A phenylalanine on a helical face of ribonuclease VapC, from a Desantisbacteria bacterium, lay at the centre of the site examined here, with aliphatic side chains nearby and charged ones around the rim. The binder was a helical miniprotein of 76 residues. All structures and binding effects described, however plausible, were computed and not measured.

Target sequence: MIVLDTSVIIKWFIEEENTPLAVEFQDVHIKGKEKIVVPELLFYEVVNVLATKTTLAQTEAKEAIDFLFGLELETHSLGFEEFILSLKFSYQYKVTVYDAAYLALAKMLGCKFVTADKKFFEKVKELKNVECLGKN

Starting binder sequence: SSLLDEIIRAIDEFIATVRHREAKETLKRALKFLKEAKAEGDLELVGAILRFLFRFIPEVIEMAEREARERGERPQ

Modelled complex:
Amino acid sequence: MIVLDTSVIIKWFIEEENTPLAVEFQDVHIKGKEKIVVPELLFYEVVNVLATKTTLAQTEAKEAIDFLFGLELETHSLGFEEFILSLKFSYQYKVTVYDAAYLALAKMLGCKFVTADKKFFEKVKELKNVECLGKN
Amino acid sequence: SSLLDEIIRAIDEFIATVRHREAKETLKRALKFLKEAKAEGDLELVGAILRFLFRFIPEVIEMAEREARERGERPQ
């Protein structure tokens, strides 16, 4: 299992730095070698990025969203324990609860978390299970 | 001649009909991996890729059906 955040997954739809590396997670998913796991929050964030932070037409954004749902990624509704852990990480690392939700999910599942957000990564990099896309 | 070969041919024909860019590219990569796994005799990997295709192809068909309904509703 591996948790990905919006900064990684958006690269599937918008060509950016390290898009080929982000697409490799699709290939890992296709081959059944790693299960991609996300919180429900991911879908809200991806839709918002496509709608407000890109130049995509509405029809193109809808197609991207349609594809994302069609992959049937393993999606978690966060419960009390994940929210309390998110709160703890938010205070400890000075990150938003939204960013911390991905850390909490990965921690509760005992798996890796990959982000492409360098500023977020610098705040949480002491955690052994966090990786930054494109960094060694 | 084998059942797997028939499945590969059917998927290849289906891919040719797909209009959705990301879905088409994903299906192409999945089919490439399936052919490679078959050639290597990696039956576990063949099974894993087929499970993905079995789940994903119905979703792609739904995408196409939604697009057709939208096209049928638009003035020409």

The binder presented its second and third helices to the target. Each variant was made from, and compared with, the best design so far, termed the template. Edits always refer to the binder.

The first variant combined p.Phe56Leu and p.Glu67Tyr. Binder Phe56 had rested on target Phe67, Gly70 and Leu71, and binder Glu67 had lain near the like-charged target Glu63. According to the structural model, the pair greatly decreased binding. The tyrosine packed on target Glu63, but the leucine fell short of target Leu71, suggesting poorer coverage of the hydrophobic patch.

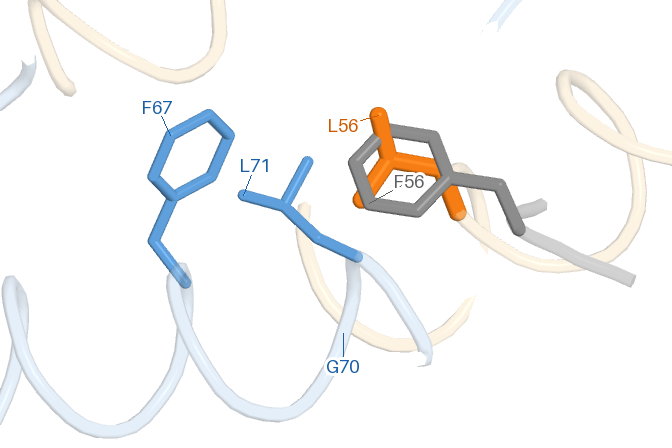
The p.Phe56Leu edit beside target Phe67, Gly70 and Leu71, with the old side chain gray, the new one orange and target residues blue. Throughout, dashed lines are the polar contacts of just the one model drawn; only those that persist from model to model count as bonds in the text.

In p.Arg29Tyr with p.Ala48Trp, the original arginine had formed a hydrogen bond to target Gln26 and a salt bridge to Asp27, while the alanine had grazed target Ile30, Lys31 and Gly32. Were the binder to take on both, the predicted result would be a large loss of binding. No reliable placement emerged; lost polar pairing or crowding by tryptophan could have been responsible.

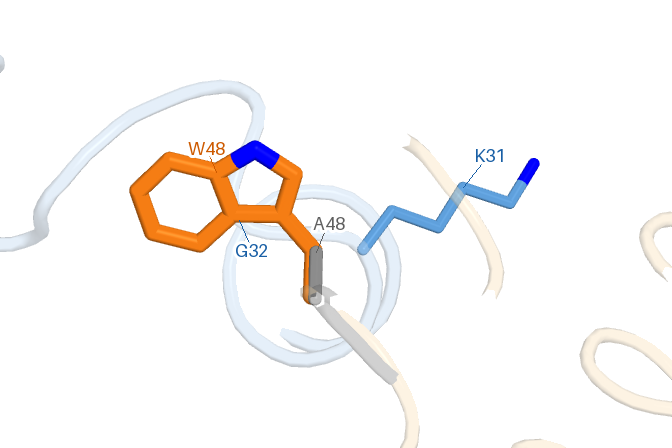
The p.Ala48Trp edit, overlaid on the earlier pose, near target Lys31 and Gly32.

The single edit p.Glu70Arg replaced a glutamate that had formed a salt bridge with target Lys62. This form was predicted to perform on a par with the template, which was retained. The arginine lay against target Thr59 instead, implying that the bridge was dispensable or readily compensated.

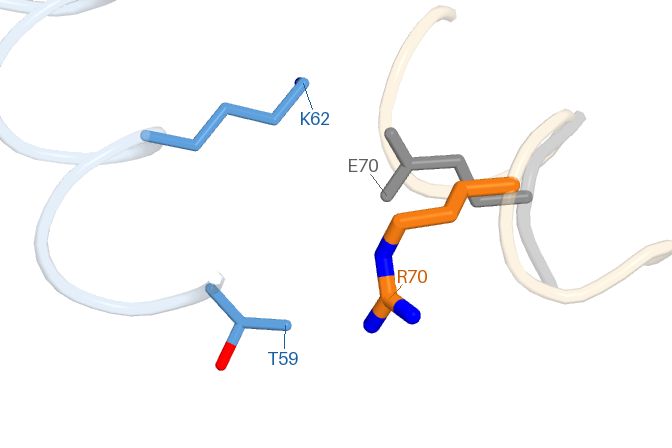
The p.Glu70Arg edit with target Thr59 and Lys62.

Next came p.Glu22Lys and p.Glu67Asn, replacing glutamates that lay against target Phe67 and near target Glu63, respectively. Together they improved predicted binding and entered the template. The lysine kept the Phe67 contact and hydrogen-bonded to the backbone of target Trp12, while the asparagine only brushed target Asp66. Either the new bond or relief of charge repulsion may have helped.

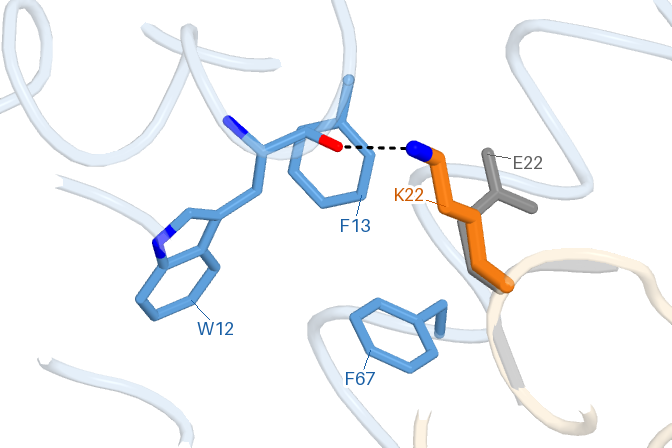
The p.Glu22Lys edit with target Trp12, Phe13 and Phe67.

The edits p.Arg29Leu and p.Phe52Tyr altered the partner of target Asp27 and a ring lying on target His29, Ile30 and Leu71. Modelled engagement of the target waned sharply, and the binder could not be placed with confidence. A second failure without binder Arg29 suggested that its salt bridge mattered, although neither variant isolated it.

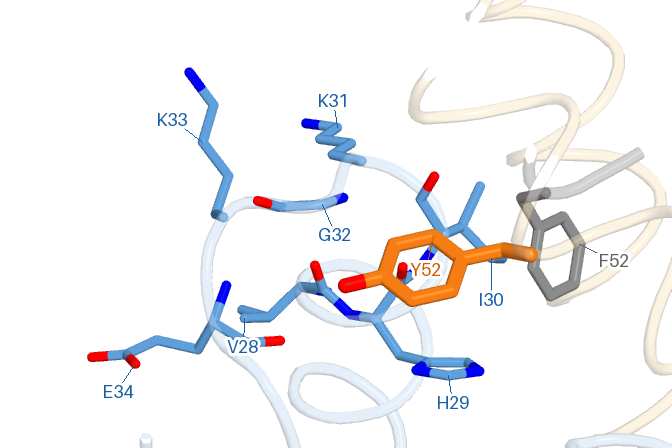
The p.Phe52Tyr edit, overlaid on the earlier pose, beside target residues Val28 to Glu34.

The pair p.Lys22Trp and p.Glu59Ser replaced the lysine contacting target Trp12 and Phe67 and a glutamate lying on target Gly70, close to Glu72. According to the structural model, binding increased, and both edits were carried forward. The tryptophan spread across target Phe13, Glu63, Ala64 and Phe67, and the serine kept the Gly70 contact without a negative charge. Broader nonpolar burial and reduced repulsion were both plausible contributors.

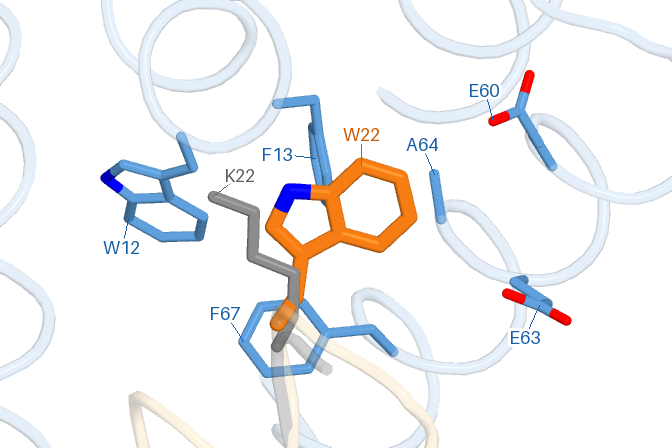
The p.Lys22Trp edit with target Trp12, Phe13, Glu60, Glu63, Ala64 and Phe67.

In p.Ile49Leu with p.Asn67Val, the isoleucine had touched target Lys31 and the asparagine had skimmed target Lys62 and Glu63. Adopting both was predicted to bring a severe loss of binding. The leucine moved onto target Ile30, the valine found no stable partner, and binder Ala30 and Phe33 lost their hold on Ile30. Even a conservative exchange may therefore have disturbed neighbouring packing.

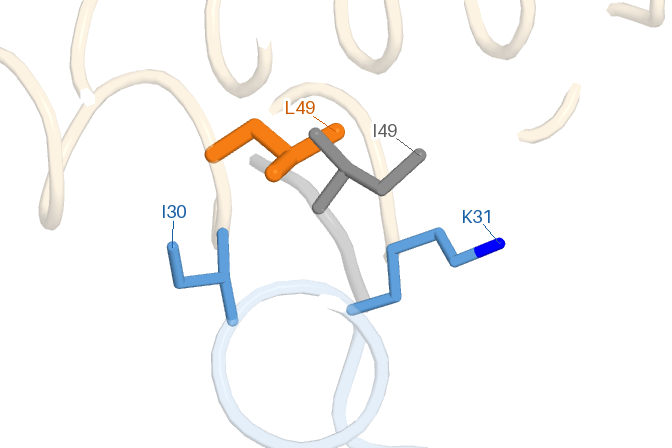
The p.Ile49Leu edit with target Ile30 and Lys31.

The edits p.Ala48Leu and p.Arg66Ile replaced the alanine bordering target Ile30 to Gly32 and an arginine that paired with target Asp66, despite the nearby Lys62. This form performed worse than the template in the prediction. The leucine reached target Lys31, but the isoleucine made no lasting contact, and binder Phe33 and Phe52 lost packing on target Ile30 and His29, respectively. Added bulk or the missing bridge may have shifted the helices.

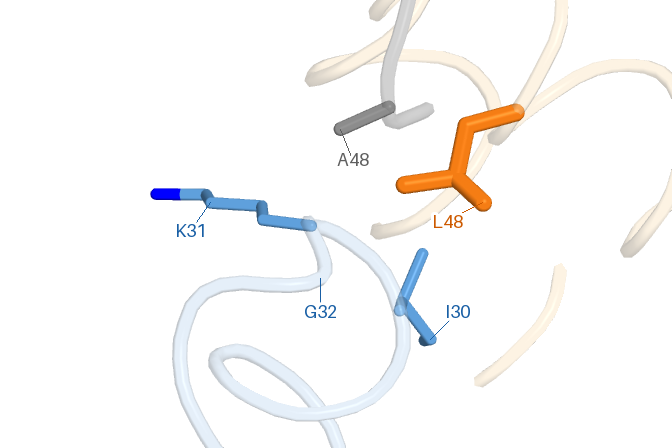
The p.Ala48Leu edit with target Ile30, Lys31 and Gly32.

The same alanine and arginine were exchanged in p.Ala48Phe with p.Arg66Trp. The combination weakened predicted binding. The phenylalanine packed against target Ile30, Lys31 and Gly32, whereas the tryptophan had no steady partner and binder Met63 parted from target Asp66. Filling the space at binder position 48 apparently did not offset losses elsewhere.

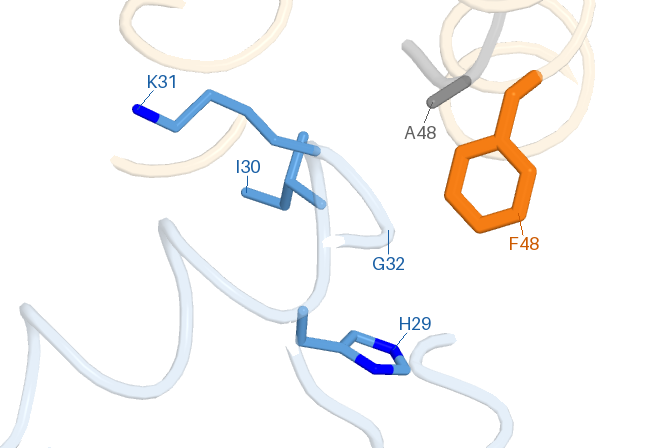
The p.Ala48Phe edit with target His29, Ile30, Lys31 and Gly32.

In p.Thr26Arg with p.Ile49Glu, the threonine had hydrogen-bonded to target Gln26 and touched Phe67, and the isoleucine had rested on target Lys31. Computed engagement fell steeply, leaving no dependable pose. Charged side chains may have been hard to accommodate at these closely packed positions.

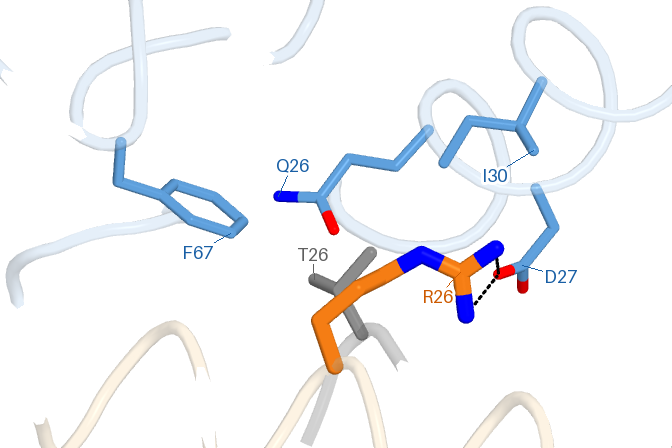
The p.Thr26Arg edit with target Gln26, Asp27, Ile30 and Phe67.

The pair p.Ala23Glu and p.Phe56Arg changed an alanine at the edge of target Phe67 and the ring covering target Phe67, Gly70 and Leu71. According to the structural model, binding decreased. The glutamate packed on Phe67, and the arginine bridged to target Asp66 but abandoned Gly70 and Leu71. An ion pair seemed a poor substitute for that nonpolar cover.

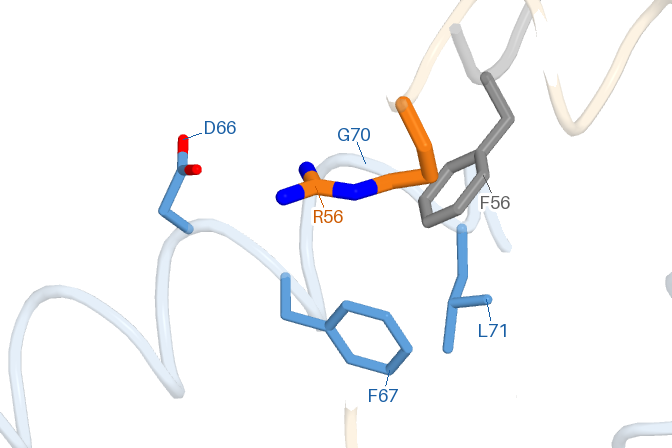
The p.Phe56Arg edit with target Asp66, Phe67, Gly70 and Leu71.

In p.Arg21Tyr with p.Phe52Tyr, the arginine had scarcely reached target Leu56, and the phenylalanine had lain on target His29, Ile30 and Leu71. Were both adopted, a loss of binding would be expected. Binder Tyr21 made no consistent contact, and Tyr52 kept His29 and Ile30 but lost Leu71, perhaps because its hydroxyl suited this nonpolar spot poorly.

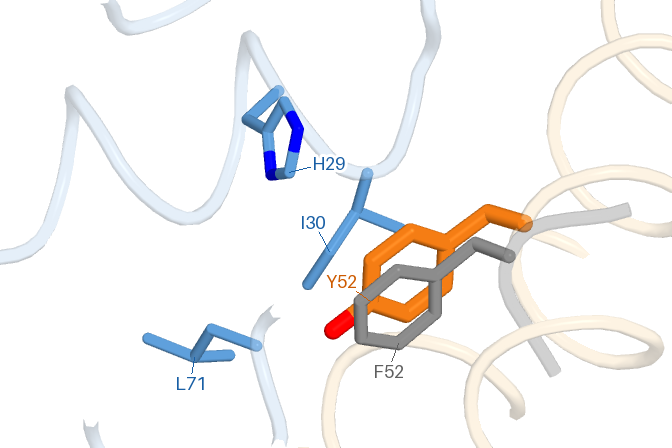
The p.Phe52Tyr edit with target His29, Ile30 and Leu71.

Both rings bordering target Leu71 were then changed, by p.Phe52Tyr and p.Phe56Met. This form was predicted to fare worse than the template. Methionine preserved the contacts of binder Phe56, but the tyrosine again missed Leu71, and binder Arg29 lost its hydrogen bond to target Gln26. The recurring loss cast suspicion on the tyrosine without clearing the more flexible methionine.

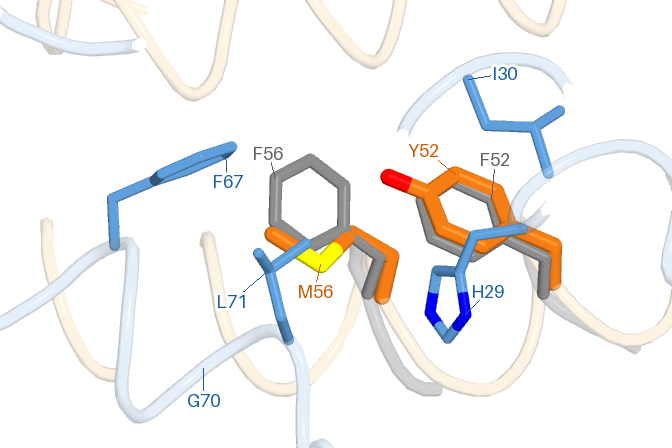
The p.Phe56Met and p.Phe52Tyr edits with target His29, Ile30, Phe67, Gly70 and Leu71.

The edits p.Arg66Ala and p.Glu70Met replaced the salt-bridge partners of target Asp66 and Lys62, respectively. They weakened modelled binding. Neither new residue held a contact, and binder Met63 left target Asp66 and Phe67, suggesting that the charged pairs had helped to seat this end of the helix.

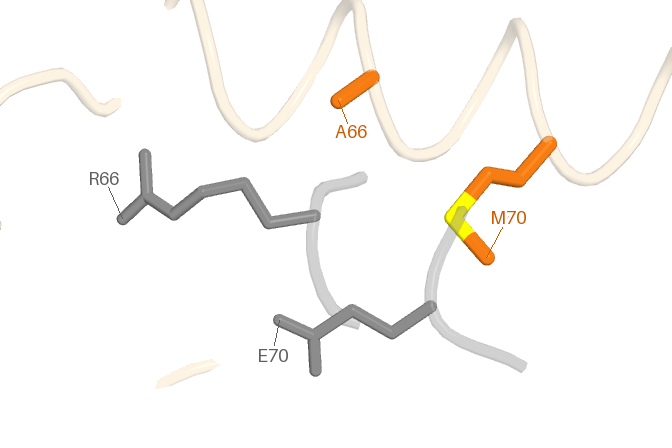
The p.Arg66Ala and p.Glu70Met edits, with the old binder overlaid on the new pose and no target residue near enough to be drawn.

In p.Ala48Gly with p.Phe56Tyr, the alanine had grazed target Ile30 to Gly32, and the ring had covered target Phe67, Gly70 and Leu71. Predicted engagement waned. The tyrosine kept those contacts and the glycine remained marginal, although binder Met63 lost target Phe67. The contacts explained little; glycine's low helix propensity or the added hydroxyl may have contributed.

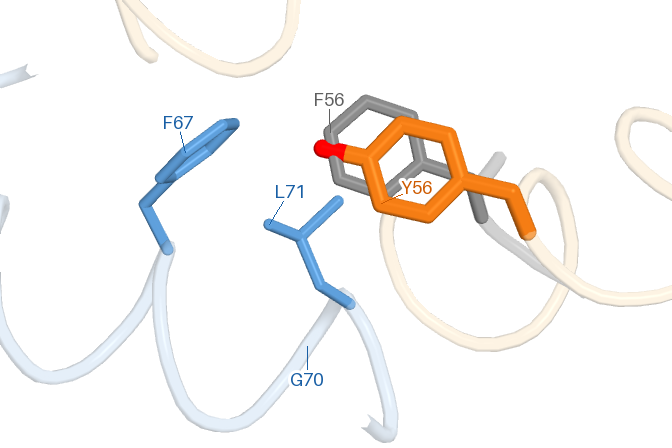
The p.Phe56Tyr edit with target Phe67, Gly70 and Leu71.

The pair p.Phe33Trp and p.Arg66His altered a ring lying on target Asp27, Ile30 and Lys31 and the arginine paired with target Asp66. The structural model indicated decreased binding. Tryptophan retained the ring's partners, and histidine hydrogen-bonded to target Lys62, but binder Glu70 lost its bridge to that lysine and binder Ala30 lost target Ile30. Either edit could have loosened the fit.

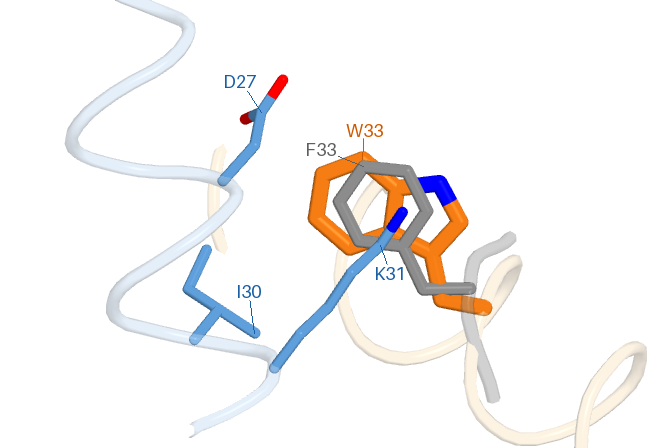
The p.Phe33Trp edit with target Asp27, Ile30 and Lys31.

The same ring was changed by p.Phe33Trp alongside p.Glu70Met, which replaced the partner of target Lys62. Taking on both was predicted to cause a large loss of binding. The methionine found no steady contact, and binder Ala30 again parted from target Ile30, as though the larger indole propped the surfaces apart.

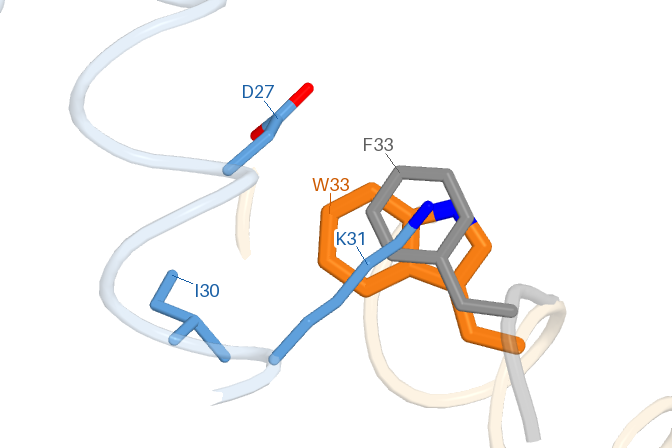
The p.Phe33Trp edit against target Asp27, Ile30 and Lys31.

The lone edit p.Ala48Ser changed the alanine at the margin of target Ile30, Lys31 and Gly32. This form outperformed the template in the prediction and replaced it. The serine itself only skimmed Ile30 and Lys31, while binder Thr26 gained packing on Ile30. A subtle reseating was possible, but the contacts gave no clear explanation.

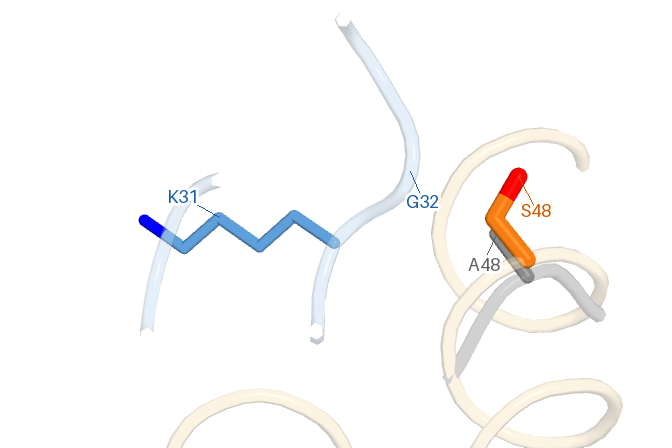
The p.Ala48Ser edit with target Lys31 and Gly32.

In p.Phe56Tyr with p.Asn67Lys, the ring had covered target Phe67, Gly70 and Leu71, and the asparagine had lightly touched target Glu63. The pair greatly weakened predicted binding. The lysine formed a salt bridge with Glu63, but the tyrosine lost target Phe67, suggesting again that a peripheral ion pair could not replace central packing.

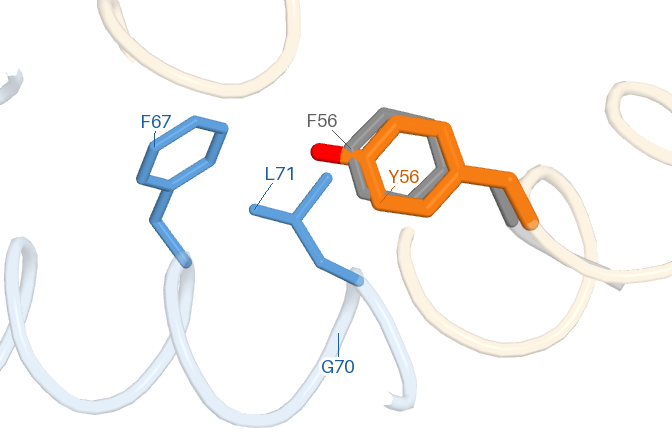
The p.Phe56Tyr edit beside target Phe67, Gly70 and Leu71.

The best design overall carried p.Glu22Trp, p.Ala48Ser, p.Glu59Ser and p.Glu67Asn. It was predicted to bind far better than the starting binder, with a confidently modelled interface.

Final binder sequence: SSLLDEIIRAIDEFIATVRHRWAKETLKRALKFLKEAKAEGDLELVGSILRFLFRFIPSVIEMAERNARERGERPQ

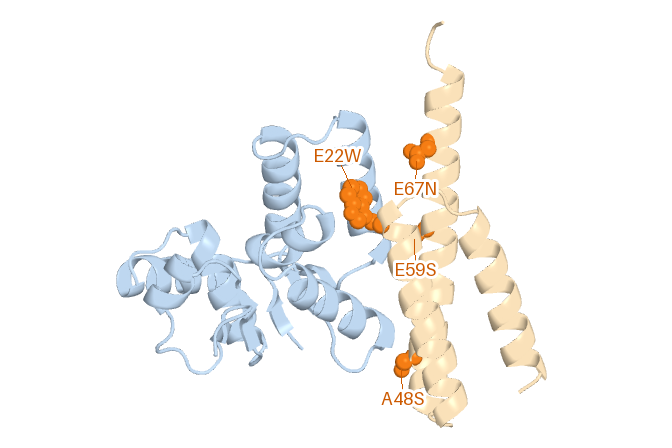
The final complex, with the target pale blue, the binder pale orange and side chains differing from the start as orange spheres.

The predictions favored a binder that enclosed target Phe67 and covered the adjoining Ile30 and Leu71. Binder Trp22 supplied a broad ring that reached target Phe13 and hydrogen-bonded to the Trp12 backbone, supported by binder His20, Thr26 and Met63 around Phe67. Phenylalanine was preferred at binder positions 33, 52 and 56, and isoleucine at 49. At the rim, the models favored binder Arg29 against target Gln26 and Asp27, and binder Arg66 against target Asp66, whereas binder position 70 accepted glutamate or arginine. Small, neutral polar residues suited binder positions 48, 59 and 67.

The predictions disfavored bulk at binder position 48, hydroxylated or otherwise altered central phenylalanines, acidic residues facing target Glu63 and Glu72, and salt bridges gained at the expense of hydrophobic cover. Because most edits were made in pairs, these preferences remained inferences, and only the gain from binder Ser48 was shown in isolation.